# Reading a nanobody interface on a PIN domain protein

A glutamate in a loop stood out in this otherwise largely helical site, its negative charge set beside a spread of hydrophobic side chains. It belonged to the target, a PIN domain nucleic-acid-binding protein from Oscillatoriales. The binder was a nanobody of 114 residues.

Target sequence: MKRVLFDSDVVLDVLLERQPFFAASALALDAVGQGKVEGYIAGHSITNIFYLLRRHLGKEKSQEVLMNLMSKMVTAGVTDAVIRSAFSSGFKDFEDGVTYAAAAGVGVDYIVTRNIKDFRLGSIPAMLPEVFSNIILVSEGE

Starting nanobody: DVQLQESGGGLVQAGGSLRLSCAASGSTLSNYIIGWWRQAPGKEREFVARIGILGSITLADSVKGRFTISIDSAENTLALQMNRLKPEDTAVYYCFASLLGSYWGQGTQVTVSS

Predicted complex (target, then binder):
Amino acid sequence: MKRVLFDSDVVLDVLLERQPFFAASALALDAVGQGKVEGYIAGHSITNIFYLLRRHLGKEKSQEVLMNLMSKMVTAGVTDAVIRSAFSSGFKDFEDGVTYAAAAGVGVDYIVTRNIKDFRLGSIPAMLPEVFSNIILVSEGE
Amino acid sequence: DVQLQESGGGLVQAGGSLRLSCAASGSTLSNYIIGWWRQAPGKEREFVARIGILGSITLADSVKGRFTISIDSAENTLALQMNRLKPEDTAVYYCFASLLGSYWGQGTQVTVSS
């Protein structure tokens, strides 16, 4: 089974219904719910998502939504080693460097993000939600 | 896991009304994006209406002003009130719930006669 890290932008597309990205990001995340892949999300992404949801839903509802999400996704740890790796990675955006280092620490096969150019320095394939869906849903159609 | 069961379909004359209901078990509906899709014979499934996690309501252009979507959190049910029905609304209507995957009901038939 493929291990896949989902960048926070893809998750937020679904939670906040961000057009025109909602449909493609929802289809990509559907692969986790169908058990076609093991879905991962970085630890710092979870805190960012909670912060955004709290503005809209308040604390308690935001916790419920996030716990529901985490019932099907695994947290990619953001450790001291991950942070230090991000500083030395050469990534233009530090937060993307942390996301990449967390993904590498888990040994994911793919990163799904709308910002694929931001991950070009890394060896893990990064792909758009619609590209990921075409590869995984067609390839796993057994 | 969430299980969904639709009810309220049937035969109705054009201009009439129907209210569809979707009962959920196994999980709380308001923690999902929830809504309705429909499939007419020989056509692909098409979007009808949804309620987002933030409570936002989205309706397909073809049903705006005629259909109303609502949730009863206490009963854990989703409803679709369909007014001024047209023959083109004839389809199997499916309830769905989605966050990291999609759960679908079995569907309920709506037939609108001239």

All structures and binding effects here were computed, and only experiments could confirm them. Each mutant was made from the baseline, the best design up to that point, and compared with it. Numbering ran sequentially along each chain, without an antibody scheme.

## The binding loops against the target's surface

I53M changed a residue in the nanobody's CDR2 loop that rested against target V65. Predicted affinity diminished versus the baseline. The mutant could not be placed on the target with confidence, so no new contacts could be read. Perhaps flexible methionine filled this space less well than branched isoleucine.

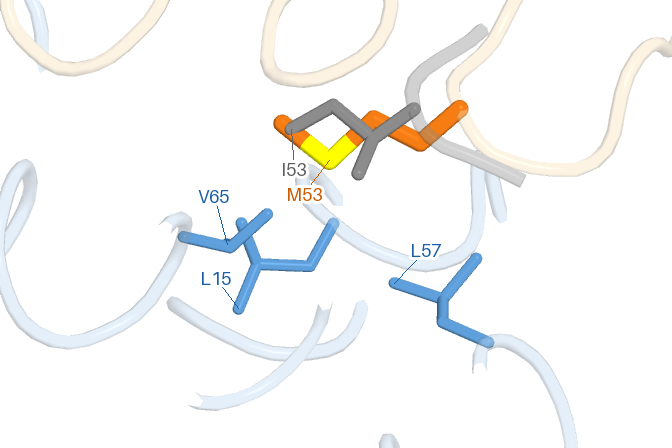
I53M beside target L15, L57 and V65, with the old side chain in gray, the new one in orange and target residues in blue. The close-ups each come from a single predicted structure, whose polar contacts are dashed; a bond that most other predictions lack is treated as absent in the text.

Y32F removed the hydroxyl from a CDR1 tyrosine that only grazed target N68. Following this mutation, the binder was expected to hold the target about as tightly as the baseline, and tyrosine was kept. The phenylalanine ring lay against N68, and the hydroxyl appeared to matter little.

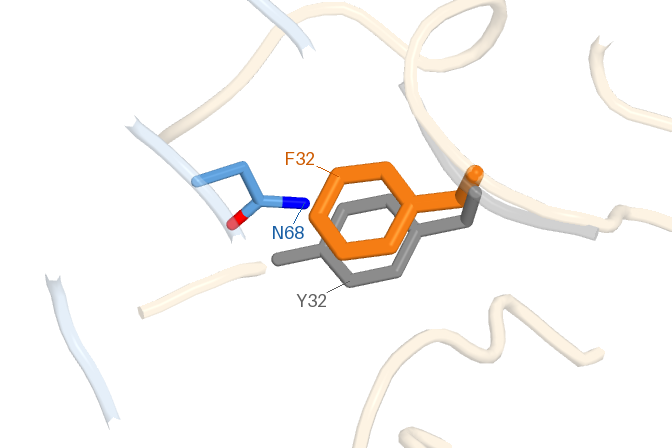
Y32F beside target N68.

G101K put lysine in place of a CDR3 glycine that lightly touched target L29, D30 and G33. This variant was predicted to bind far less tightly than the baseline. No reliable complex emerged. Lysine might in principle have paired with D30, but the loop probably needed glycine's small size or backbone freedom.

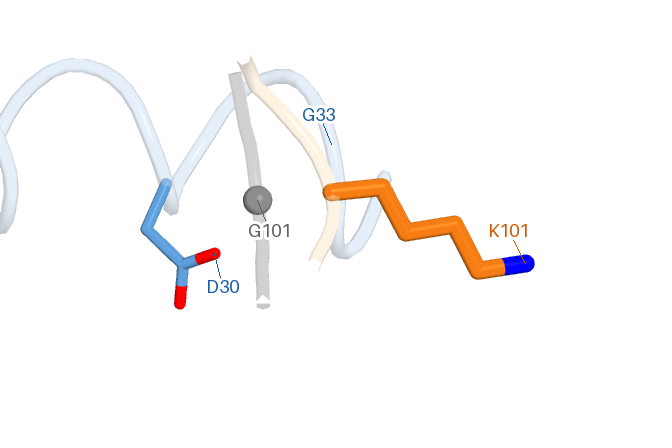
G101K with target D30 and G33.

S56A altered a CDR2 serine that hydrogen-bonded to the target's loop glutamate, E17. The mutant was modelled to bind much as the baseline did and was not adopted. Alanine, lacking a hydroxyl, merely brushed E17. The bond seemed dispensable, possibly because binder R50 already offered that glutamate a salt bridge.

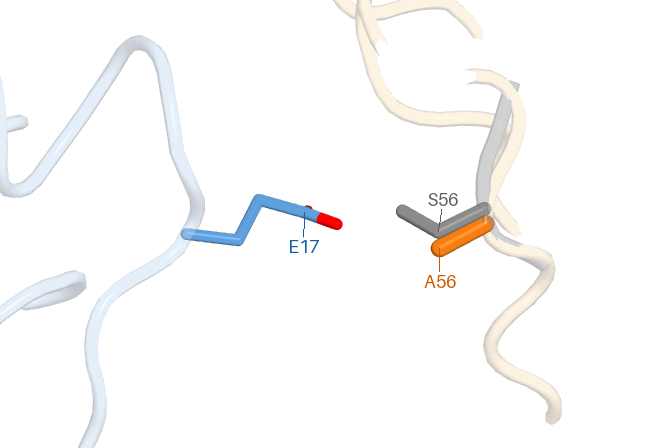
S56A beside target E17.

G101H replaced the CDR3 glycine lying near target L29, D30 and G33. Computed affinity fell below the baseline's. The binding arrangement was again uncertain. Since histidine is mostly neutral, the result suggested that lysine's charge had not been the whole problem.

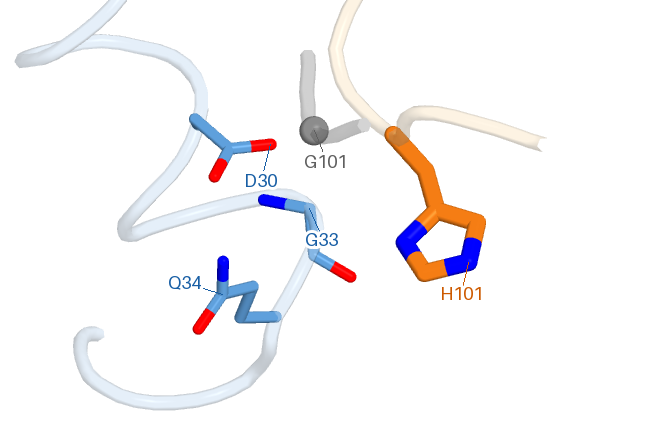
G101H with target D30, G33 and Q34.

S102E changed the next CDR3 residue, a serine in faint contact with target D30. After this mutation, predicted binding stayed about level with the baseline, so serine remained. The glutamate brought its negative charge close to that of D30. Its flexibility and the surrounding water may have softened the repulsion.

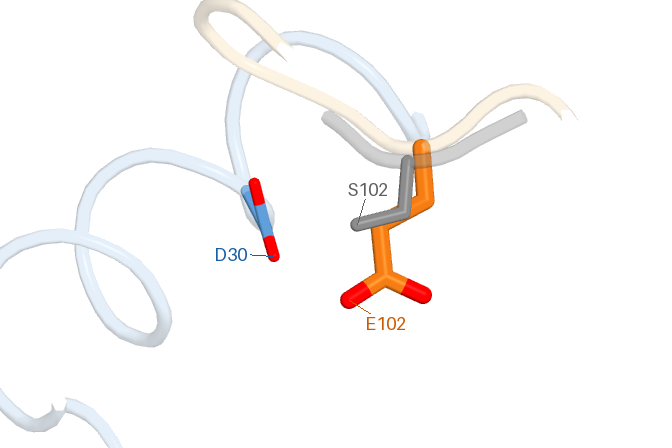
S102E beside target D30.

## CDR1 and the target helix from K61 to N68

N31Y replaced a CDR1 asparagine that hydrogen-bonded to target K61 and, through its backbone, to target N68. The variant was expected to bind about as well as the baseline and was not carried forward. Tyrosine leaned on target E64, while both bonds disappeared, along with one from binder S30 to K61. New packing may have roughly paid for the lost polar contacts.

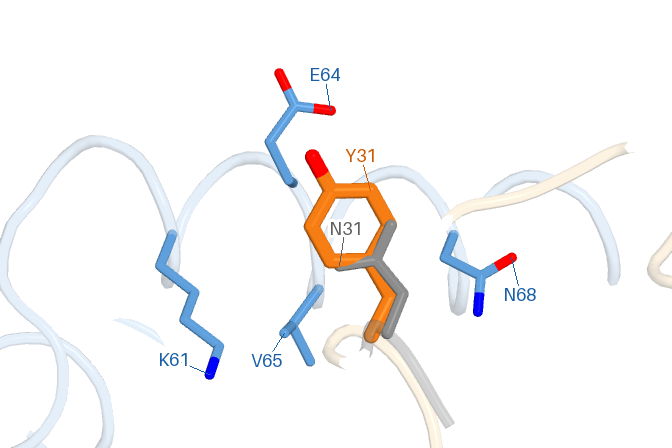
N31Y with target K61, E64, V65 and N68.

N31L exchanged that same asparagine, bonded to target K61 and N68, for leucine. The mutant was predicted to bind more avidly than the baseline and took its place. Leucine lay across target K61, E64 and V65 and preserved the backbone bond to N68. Lysine and glutamate have hydrocarbon stems beneath their charged tips, and together with valine these likely made a good seat for a nonpolar side chain.

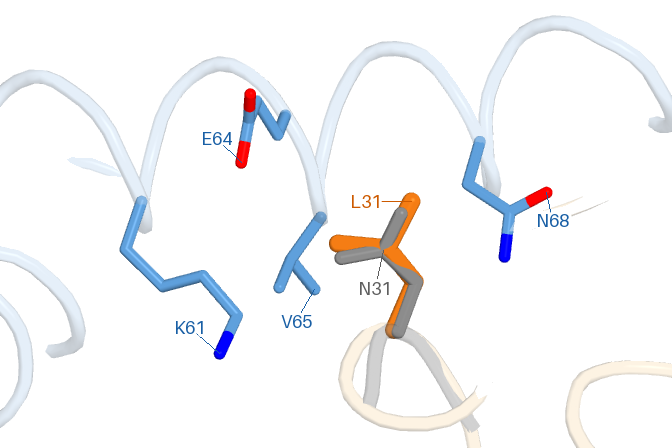
N31L with target K61, E64, V65 and N68.

## CDR2 and CDR3 near the target's acidic residues

S56I, made with N31L in place, substituted isoleucine for the CDR2 serine bonded to target E17. Modelled affinity was about unchanged, and the baseline stood. Isoleucine made only glancing contact with E17. Like alanine before it, it suggested that this position depended little on its hydroxyl.

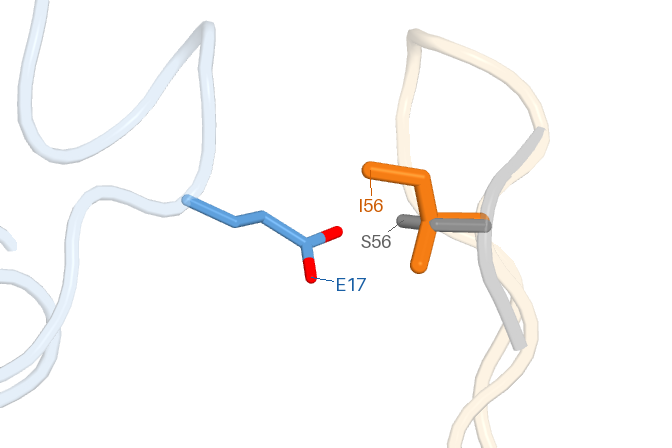
S56I beside target E17.

G101V changed the CDR3 glycine, whose backbone hydrogen-bonded to target D30 in this baseline. Following the mutation, the binder was predicted to hold the target far less tightly. It had no dependable placement on the target. Charged, aromatic and branched replacements had all fared poorly, which pointed to a need for minimal bulk or for a backbone shape that glycine adopts easily.

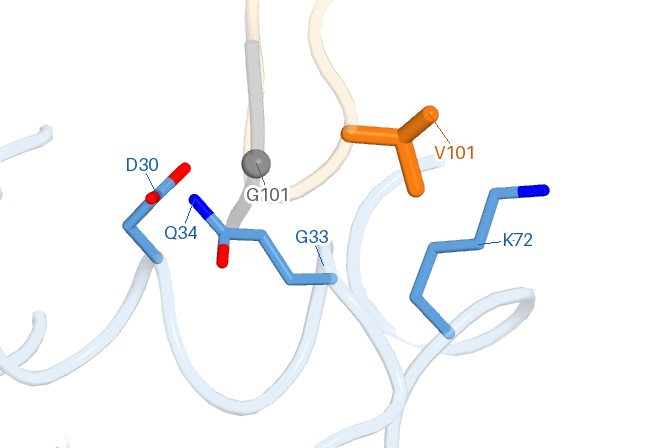
G101V with target D30, G33, Q34 and K72.

G52L added a side chain to a CDR2 glycine that just reached target E17. The variant was expected to bind less tightly than the baseline. Leucine pressed against target E17 and F22, but the salt bridge from binder R50 to E17 was lost. The added packing was probably a poor exchange for that charge pair.

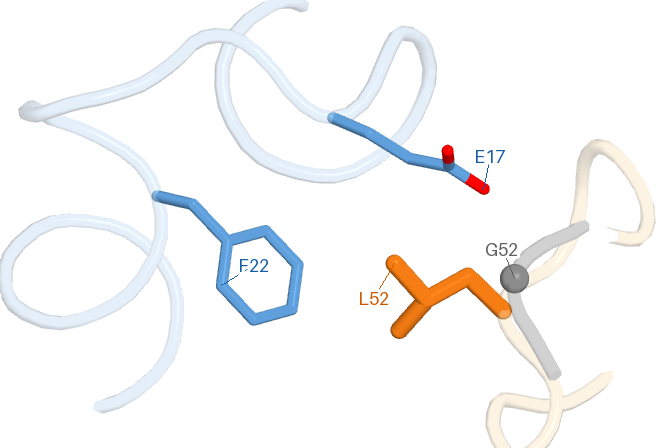
G52L with target E17 and F22.

## CDR2 and CDR1 along the helical face

L54I moved the branch point of a CDR2 side chain nestled against target L16, H56 and L57. The mutant was computed to bind more avidly, making N31L+L54I the baseline. Isoleucine kept the same partners, and binder T58 gained a hydrogen bond to target E17. Branching nearer the backbone may have settled the loop in a more suitable position.

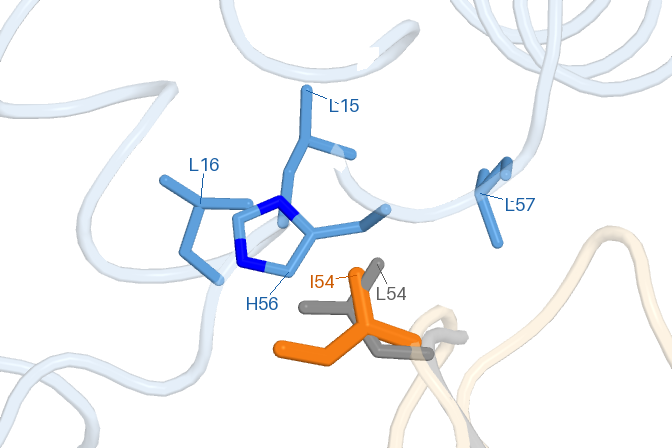
L54I with target L15, L16, H56 and L57.

L31F enlarged the CDR1 leucine, which now rested on target E64 and V65 and bonded through its backbone to target N68. Predicted affinity dropped far below the baseline's. Phenylalanine retained the bond and the E64 contact but lost V65. Tyrosine had also missed V65, so aromatic rings seemed to fit this surface less well than leucine.

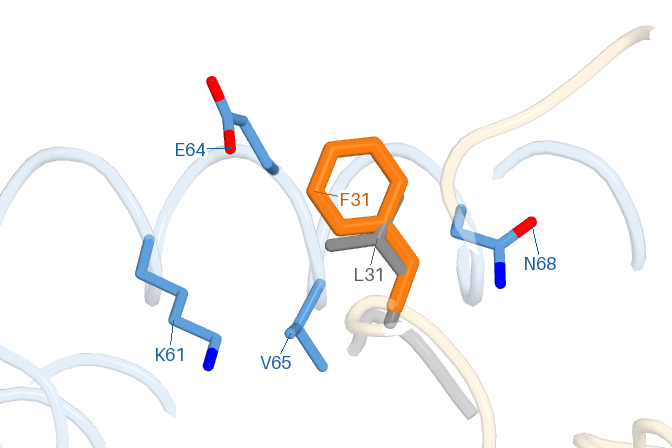
L31F with target K61, E64, V65 and N68.

Y32D put aspartate in place of the CDR1 tyrosine that skimmed target N68. With this mutation, the binder was expected to bind far less tightly than the baseline. Aspartate found no lasting target contact. Elsewhere, binder I33 gained packing with target V14, the backbone of binder S102 bonded to target D30, and binder L99 traded target L69 for L15. Because phenylalanine had been tolerated, the ring may have supported the arrangement of the binding loops despite touching little of the target.

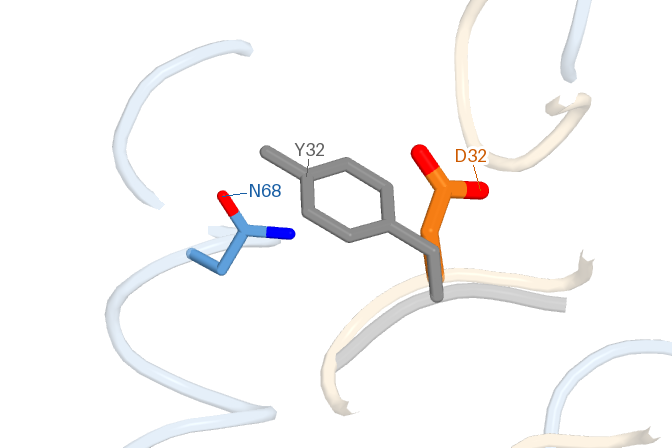
Y32D beside target N68.

L31R introduced a positive charge where the binder's leucine lay on target E64 and V65, its backbone bonded to target N68. The variant was modelled to bind less tightly than the baseline. Arginine kept that bond and lay against N68, leaving E64 and V65 and forming no salt bridge. Binder L99 gained a backbone bond to target K72 but lost its packing with target L69. Nonpolar fit apparently mattered more here than a charge opposite to that of E64.

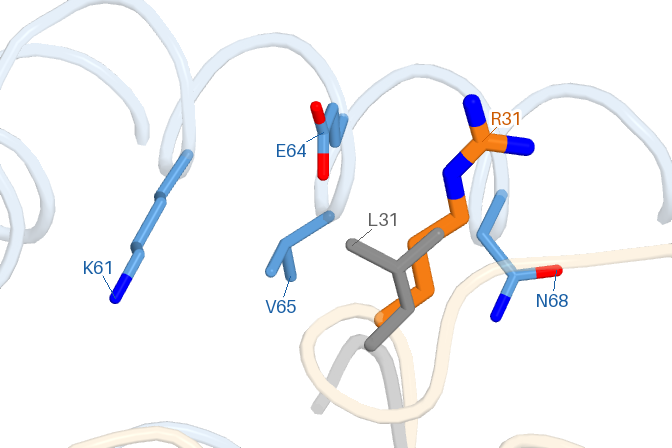
L31R with target K61, E64, V65 and N68.

## The hydrophobic patches under CDR3 and CDR2

L100A shortened a CDR3 leucine that contacted target L29, L69, K72 and M73 and shared a backbone-to-backbone hydrogen bond with target G33. The mutant was predicted to bind more avidly, and the baseline became N31L+L54I+L100A. Alanine kept only the L29 contact and the G33 bond. However, binder S102 now bonded to target D30 through both backbone and side chain, and binder Y32 settled against target N68. Removing bulk plausibly let the neighboring residues sit closer to the target.

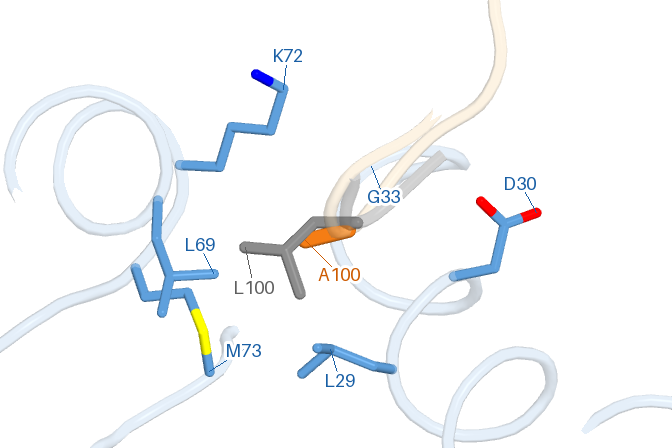
L100A with target L29, D30, G33, L69, K72 and M73.

I54S placed serine where the CDR2 isoleucine met target L16, H56 and L57. Computed affinity diminished versus the baseline. Serine only brushed target L15, L16 and L57. Binder I53 gained a backbone bond to target K61, but binder L31 lost packing with target N68 and binder S102 lost its backbone bond to target D30. A small polar residue likely left the leucine-rich patch poorly covered.

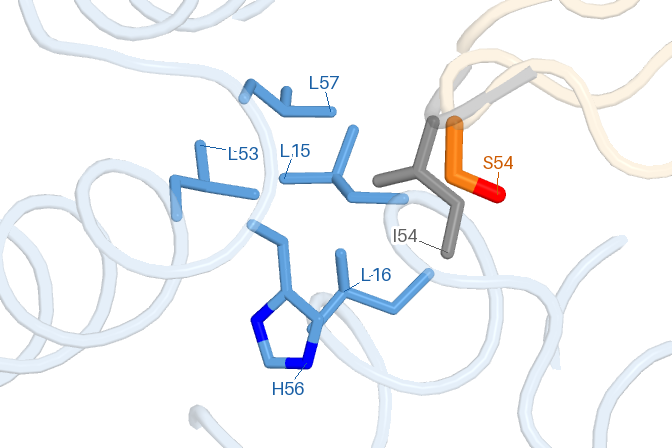
I54S with target L15, L16, L53, H56 and L57.

## The interface as a whole

The best design overall was N31L+L54I+L100A. It was predicted to bind far better than the starting nanobody, and its interface was modelled with confidence.

Final nanobody: DVQLQESGGGLVQAGGSLRLSCAASGSTLSLYIIGWWRQAPGKEREFVARIGIIGSITLADSVKGRFTISIDSAENTLALQMNRLKPEDTAVYYCFASLAGSYWGQGTQVTVSS

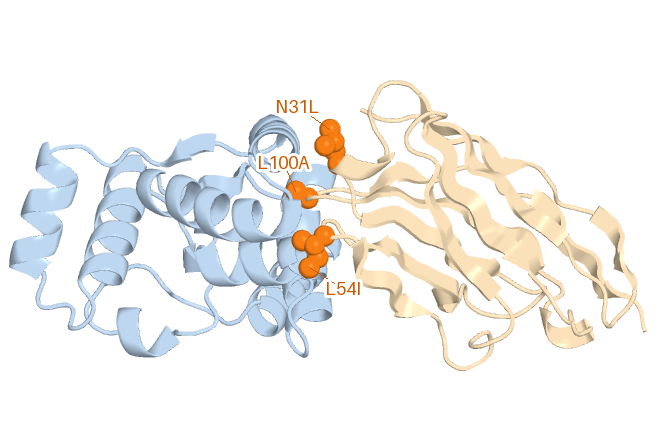
The whole final complex, with the target in pale blue, the binder in pale orange and the side chains that differ from the start as orange spheres.

The predictions favored branched aliphatic side chains against the target's helices: leucine at binder position 31 across K61, E64, V65 and N68, isoleucine at 53 on L15 and V65, and isoleucine at 54 on L16, H56 and L57. In CDR3 they favored small residues, with A100 and G101 offering their backbones to target G33 and D30. They also favored an aromatic ring at binder position 32 and, by inference, an intact salt bridge from binder R50 to target E17. Binder I33, L99 and Y103 supplied further packing but were never varied, while positions 56 and 102 tolerated the replacements tried.

The models disfavored replacing the binder's G101, adding leucine at 52 or methionine at 53, putting aspartate at 32 or serine at 54, and exchanging L31 for phenylalanine or arginine. Overall, they favored a binder that covered the hydrophobic patches with well-fitted side chains and kept the tip of CDR3 small enough for its backbone to meet the target.